Nanobody design against a Woesebacteria DUF1653 protein

The target is a DUF1653 domain-containing protein from Candidatus Woesebacteria, possibly one domain of it: MDHSTKKLDQQIAQAIQKVDIGGVYYHYKNSEKFYVVESVGFLEATEEVCVVYRALYDKGIVWVRTLENFIEKIGDTSRFVKVS

The starting nanobody (VHH), numbered sequentially along the chain, is: EVQLVESGGGLVQPGGSLRLSCAASGRTSSIKSMGWYRQAPGKGRELVAGIIPSIDLTGYADSVKGRFTISRDNAKNTLYLQMNSLRPEDTAVYYCAFGRRKALYGLEDFYDYWGQGTLVTVSS

A model of the two together, with the target as the first chain:
């Protein structure tokens, strides 16, 4: 567990190549609602890499998903699509 | 510190147009969101339009979609609101607001700096 620090560092490095911290995204099912990625980190209990993101609307609720789920391809699109 | 000054309000007939300006001064490099709010007599402040300047992403209240356009001039630190097809219910004091966090049409708590407001009256 402590001996996996190097592996955790590698996971973070890979995550920031796949998701843009500070980037703005929408969920593929609702392209009118936007979110900003605030950070990436680990769920402590499972050591899964997660994406922390915040709604740009209403009260600005903060959401968390695993990296794998956040970047998942859904047919010809991604679950979250970056706004160019 | 950021200071905002609105201008361009006035009296206009229904169906008319106005363009509001918001001149910003001070340390604007940390600004990540900009917007226009309005307040009619006896009501709370409500969102009109917002923009995230880094990607030019805009959002509008349903009541103004298709009639109002938010824009900005990067060189002059000026935010604009073009208001077309004005209606009596658009009568309000209009405020510009700047925030240090990205927001598009969230709560006004996401905006750190506010102007003094400019009155728009739409009346025959």
């Amino acid at each position: 567990m402590d001996h996996s620090t190097k592996k955790l560092d590698q996971q973070i490095a890979q995550a920031i190549q796949k998701v843009d911290i500070g980037g703005v995204y929408y969920h593929y099912k609702n392209s009118e609602k936007f979110y900003v990625v605030e950070s990436v980190g680990f769920l402590e209990a499972t050591e899964e890499v997660c994406v922390v993101y915040r709604a740009l609307y209403d009260k600005g609720i903060v959401w968390v998903r695993t990296l794998e789920n956040f970047i998942e391809k859904i047919g010809d699109t991604s679950r979250f699509v970056k706004v160019s | 510190e950021v200071q905002l000054v609105e201008s361009g309000g006035g009296l206009v007939q229904p169906g008319g147009s106005l363009r509001l300006s918001c001149a910003a001064s001070g340390r604007t490099s940390s600004i990540k969101s900009m917007g226009w709010y309005r307040q009619a007599p006896g009501k709370g402040r409500e969102l009109v339009a917002g923009i995230i300047p880094s990607i030019d992403l805009t959002g509008y209240a349903d009541s103004v979609k298709g009639r109002f356009t938010i824009s900005r001039d990067n060189a002059k630190n000026t935010l604009y609101l073009q208001m077309n097809s004005l209606r009596p219910e658009d009568t309000a004091v209009y405020y510009c607001a700047f925030g240090r966090r990205k927001a598009l049409y969230g709560l006004e708590d996401f905006y750190d700096y506010w102007g003094q407001g400019t009155l728009v009256t739409v009346s025959s």

All structures and outcomes here are computed by comparing predicted complexes, and none is measured.

Round 1 makes L104G/Y105P in the starting binder's CDR3. L104 packs against target F34 and Y105 against target Y57. Their main chain hydrogen-bonds to that of target L56 and D58, and Y105 also bonds to the backbone of target E32. The prediction is a severe impairment, with no reliable pose. Both side chains are lost and proline has no backbone NH to donate, so either mutation could be responsible.

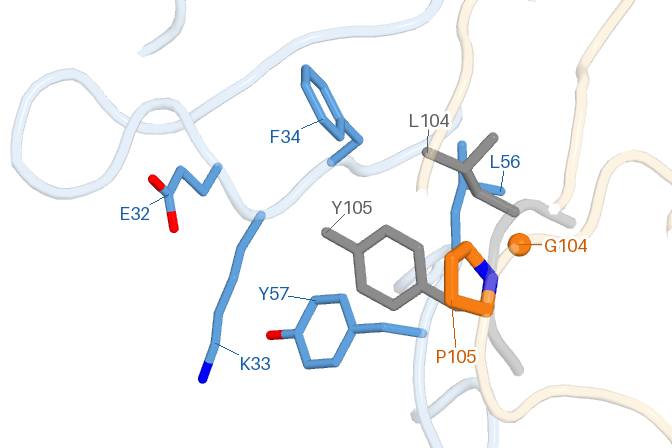
L104G/Y105P laid onto the parent's pose near target E32, F34, L56 and Y57, with old side chains gray, new ones orange and target residues blue. In every panel, a dashed line is a polar contact in that particular model; the discussion ignores those that don't recur across predictions.

Round 2 tries A103I/L104N, replacing a CDR3 alanine that grazes target L56 and the leucine that lies against target F34. The pair seems to hurt predicted binding badly, and the complex becomes uncertain. A polar amide is probably a poor partner for F34, though the isoleucine may contribute.

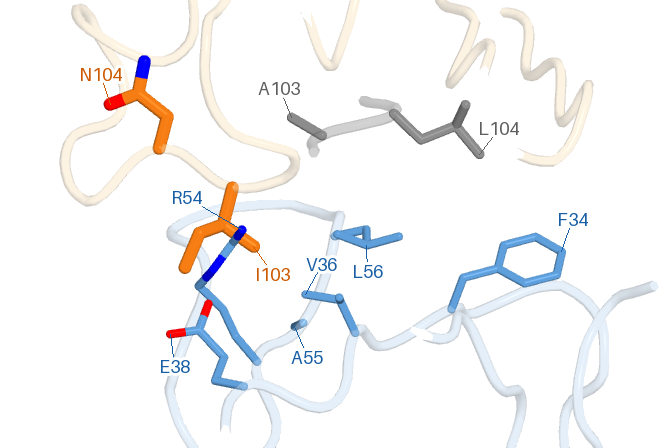
A103I/L104N overlaid on the parent's pose, with target F34, V36, R54 and L56.

Round 3 tests L104A alone, shortening the side chain that meets target F34. Against the parent, it is predicted to leave a far poorer binder, with no dependable placement. Alanine can still make backbone hydrogen bonds, so the missing hydrophobic bulk is the likely cause.

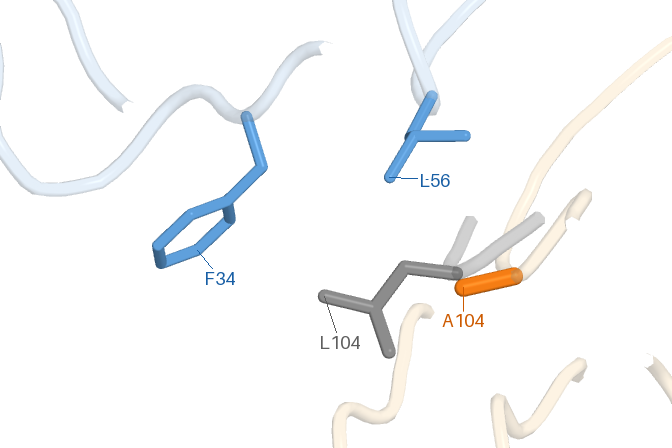
L104A with target F34 and L56.

Round 4 evaluates A103R/L107F. A103 lightly touches target L56, while L107, also in CDR3, rests on target D58 and K59 and shares a backbone hydrogen bond with D58. This variant is expected to bind much more weakly than the parent, and its pose is unresolved. A charge beside L56 or a rigid ring against the D58 loop could be at fault.

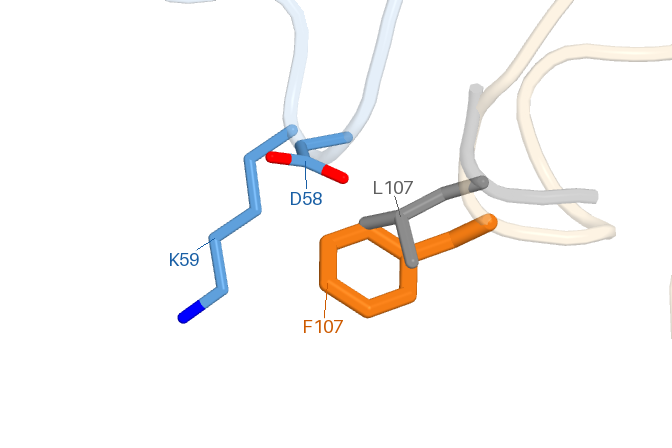
L107F superimposed on the parent's pose beside target D58 and K59.

Round 5 makes I52R in CDR2, where the isoleucine only brushes target L56. With this mutation the modelled interaction is heavily undermined, and no trustworthy pose remains. So slight a contact does not explain the loss, but a long, charged side chain may fit poorly here.

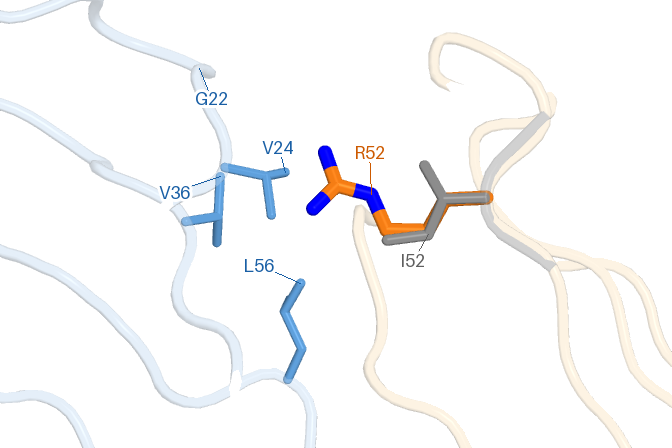
I52R laid onto the parent's pose near target G22, V24, V36 and L56.

Round 6 combines L57I/A103F. Binder L57, in CDR2, packs against target F34, and A103 just reaches target L56. The computed result is an improvement, and this variant becomes the parent. I57 keeps F34 and adds target V83, F103 lies against target L56 and Y57, and binder L104 now packs on L56 too. Binder R101 loses a salt bridge to target E38, but also its closeness to the like-charged target R54. Fuller hydrophobic packing plausibly explains the gain, though neither mutation can be credited alone.

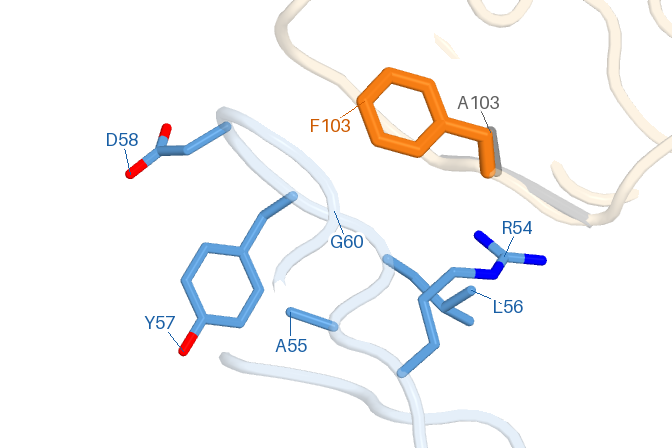
A103F with target R54, L56, Y57 and D58.

Round 7 tries I55F/L104G. Binder I55, in CDR2, sits against target V24, and L104 covers target F34 and L56. The pair appears very harmful to predicted binding and yields no convincing complex. Given round 3, removing the leucine could be enough, so little is learned about F55.

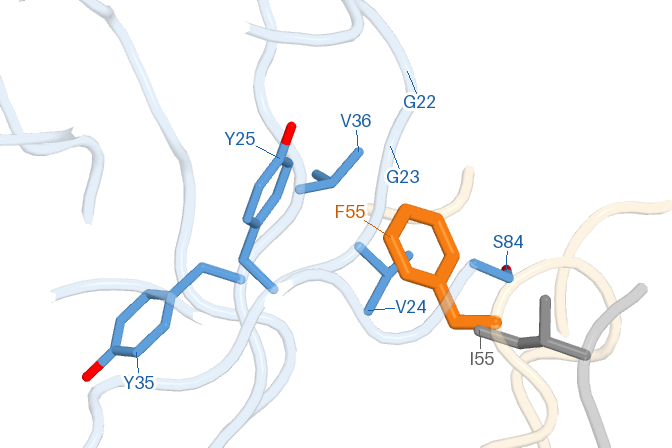
I55F overlaid on the parent's pose near target G22, V24 and V36.

Round 8 makes F103L/L107I. F103 contacts target L56 and Y57, while L107 leans on target K59 and bonds to the backbone of target D58. Relative to the parent, the prediction is a much poorer binder that cannot be placed reliably. Both mutations stay hydrophobic, so shape probably matters, whether through the lost ring at 103 or the branch next to the backbone at 107.

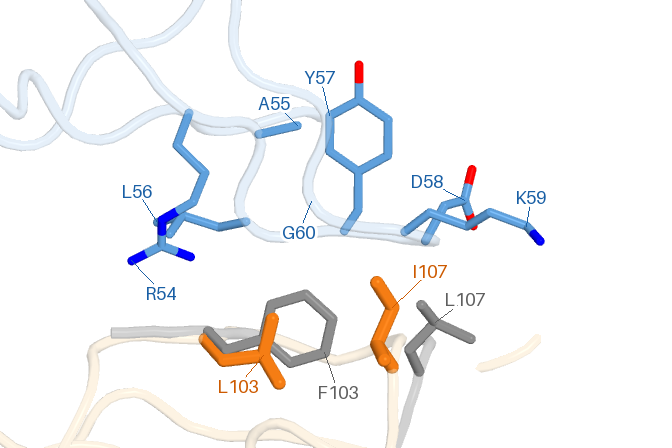
F103L/L107I with target L56, Y57, D58 and K59.

Round 9 evaluates I52F, at the CDR2 position that skims target L56. This design is expected to bind far more weakly than the parent and has no settled pose. Since a hydrophobic ring fares as badly as arginine, charge alone is unlikely to be the trouble.

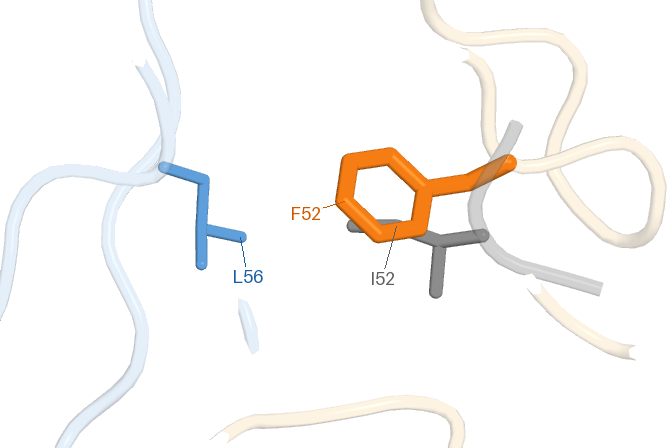
I52F with target L56.

Round 10 tests L104K, replacing the leucine against target F34 and L56. The mutation greatly weakens the modelled interaction, leaving the pose uncertain. Lysine has the length that alanine lacks, but it probably brings a charge onto a nonpolar patch without reproducing leucine's branched shape.

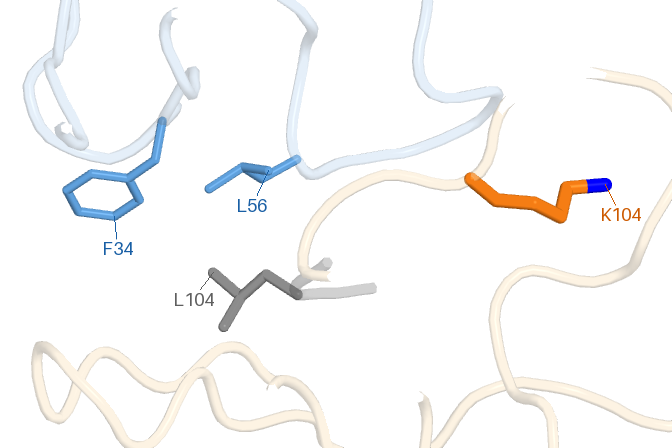
L104K superimposed on the parent's pose beside target F34 and L56.

Round 11 makes L107S, where the leucine rests on target K59 and pairs its backbone with target D58. The prediction is an improvement, and S107 joins the parent. Serine keeps the backbone bond and gives up the K59 packing in this model, while binder R101 again lies near target R54. These contacts do not explain the gain, though a small polar residue may suit the charged loop better.

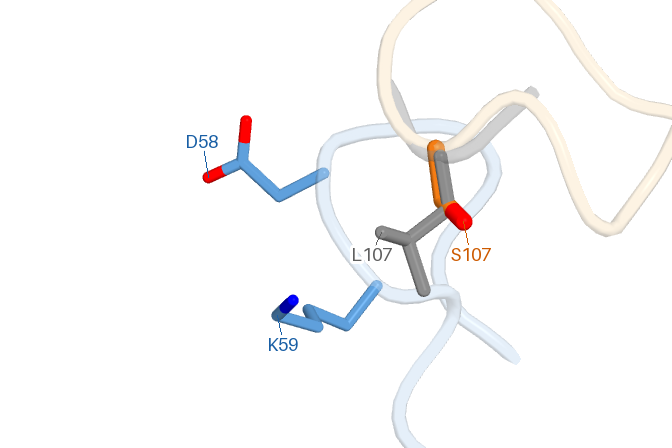
L107S with target D58 and K59.

Round 12 tries S107T/F110L in CDR3. S107 holds the backbone bond to target D58, and F110 lies across target R54, K59 and G60. The pair seems to damage predicted binding severely, and no credible pose emerges. Leucine lacks the flat face of F110, and threonine branches near the backbone as isoleucine does in round 8, but the effects cannot be separated.

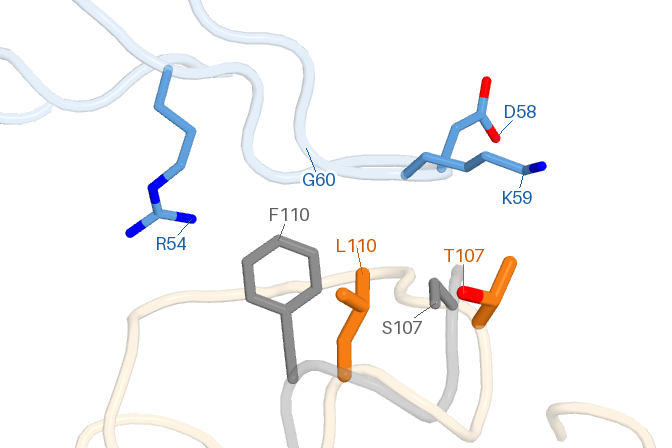
S107T/F110L with target R54, D58, K59 and G60.

Round 13 tests F103N, on a ring that now contacts target L56, Y57 and D58. It is predicted to leave a far poorer binder than the parent, with an ill-defined complex. The ring's packing probably matters, and since alanine is tolerated in the starting design, the polar amide may carry a cost of its own.

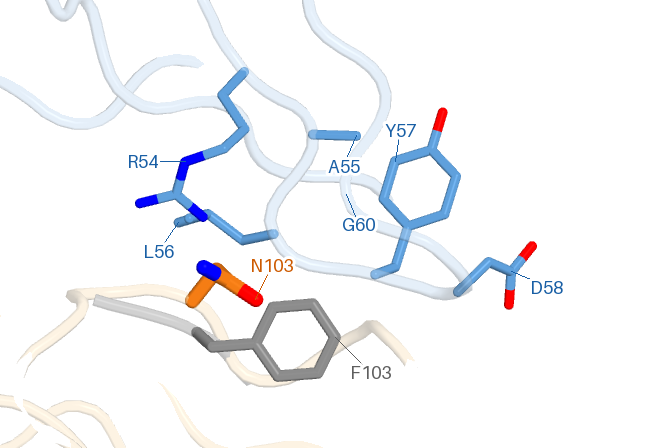
F103N laid onto the parent's pose near target L56, Y57 and D58.

Round 14 evaluates I52T, again at the marginal contact with target L56. The variant is expected to bind much more weakly than the parent, and its placement is unreliable. With smaller, larger and charged replacements all losing, I52 may support the binder's own loops, a role that its target contact would not reveal.

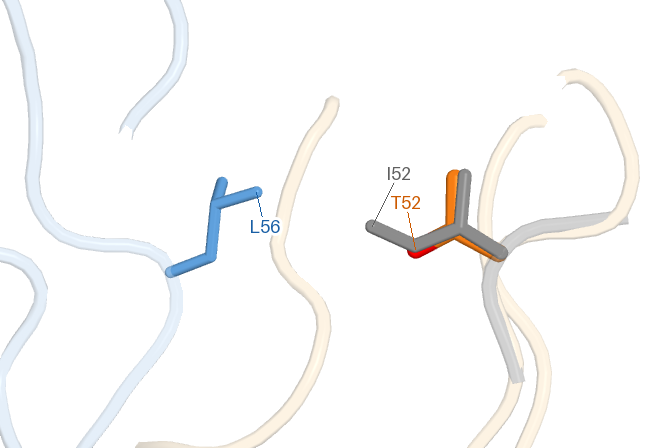
I52T overlaid on the parent's pose beside target L56.

Round 15 makes G106M, at a CDR3 glycine in glancing contact with target D58. The modelled interaction is strongly undermined, and the binder finds no clear pose. Glycine may allow a bend or close approach that its neighbours Y105 and S107 need for their backbone bonds.

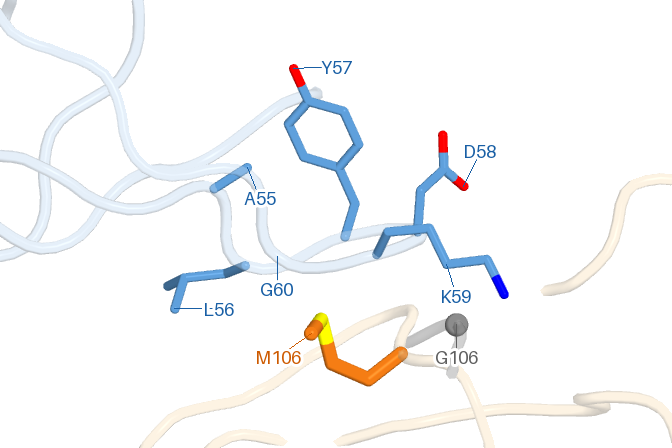
G106M with target Y57, D58 and K59.

Round 16 tests F110N alone, replacing the ring over target R54, K59 and G60. The computed result is a major impairment, without a dependable complex. Although R54 and K59 are charged, their long side chains offer packing surface, which an aromatic face probably uses better than a short amide.

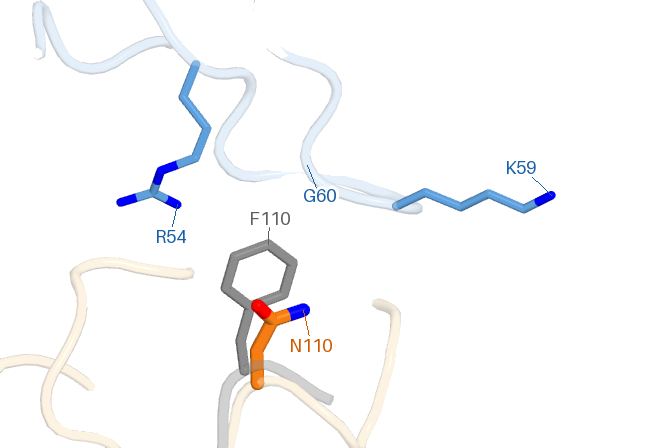
F110N with target R54, K59 and G60.

Round 17 tries R101Q in CDR3, where the arginine sits near the positive charge of target R54. It seems to help predicted binding, and Q101 is carried into the parent. Glutamine touches R54 only lightly. Relief of repulsion is the likely reason, especially as the salt bridge to target E38 is already gone.

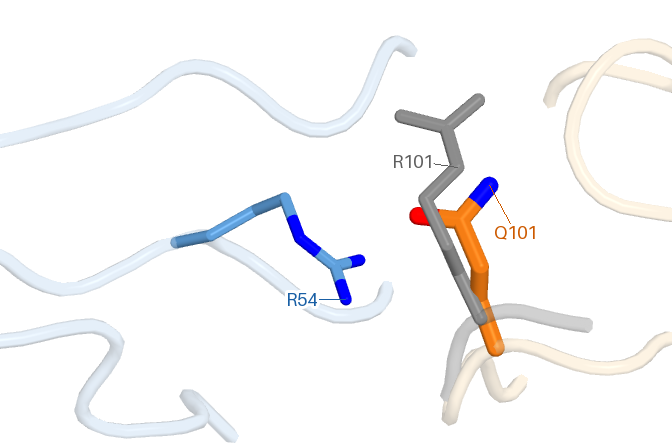
R101Q with target R54.

Round 18 makes Q101D/K102D in CDR3. Q101 grazes target R54, while K102 hydrogen-bonds to the backbone of target G22 and, through its own backbone, to R54. Against the parent, this is predicted to give a far poorer binder with no reliable pose. An acid near R54 might seem attractive, but aspartate at 102 cannot replace lysine as a donor to G22, which may outweigh any benefit.

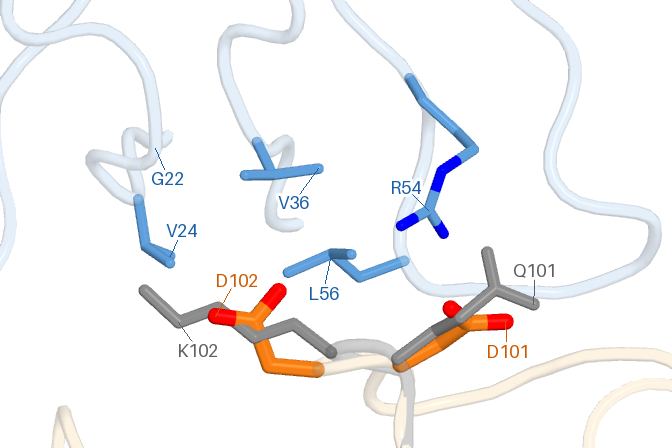
Q101D/K102D superimposed on the parent's pose near target G22, V24 and R54.

Round 19 evaluates Q101N, shortening the amide that brushes target R54. This binder is expected to bind more weakly than the parent, so Q101 stays. Asparagine makes a similarly faint contact with R54, and binder I57 picks up target V83. The contacts do not account for the decline.

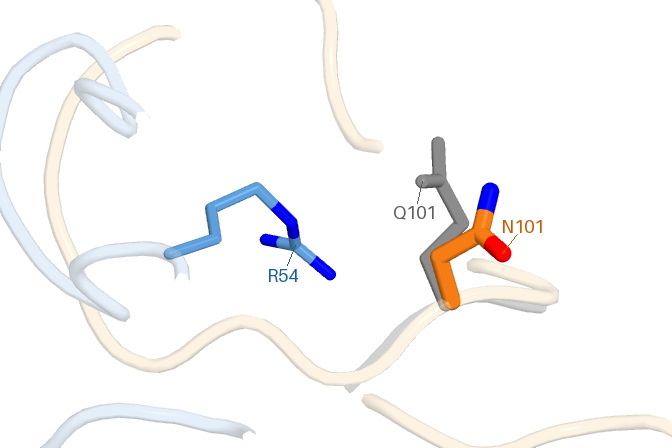
Q101N with target R54.

The best design is the round 17 variant, L57I/R101Q/A103F/L107S. It is predicted to bind far better than the start, with moderate confidence in its modelled interface. Its sequence is: EVQLVESGGGLVQPGGSLRLSCAASGRTSSIKSMGWYRQAPGKGRELVAGIIPSIDITGYADSVKGRFTISRDNAKNTLYLQMNSLRPEDTAVYYCAFGRQKFLYGSEDFYDYWGQGTLVTVSS

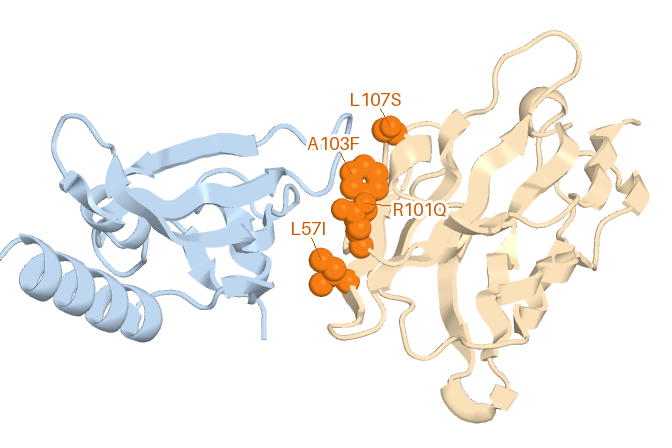
The final complex, with the target pale blue, the binder pale orange and side chains that differ from the start as orange spheres.

The predictions favor a binder whose CDR3 pairs its backbone with target L56 and D58, through positions 104, 105 and 107, and surrounds that pairing with hydrophobic packing. They favor leucine at 104 against target F34 and L56, and phenylalanines at 103 against target L56 and Y57 and at 110 over target R54, K59 and G60. Serine is preferred to leucine at 107, and still contacts target K59 in the final model. At 101, glutamine is preferred to arginine or asparagine beside target R54.

The favored design also keeps binder K102 bonded to target G22, Y105 against target Y57, and I55 and I57 against target V24 and F34, although none of these positions is tested alone. The predictions argue against shrinking or charging L104, putting asparagine in place of either phenylalanine, and placing a positive charge next to target R54. They also argue for leaving binder I52 and G106 as they are, despite how little either touches the target.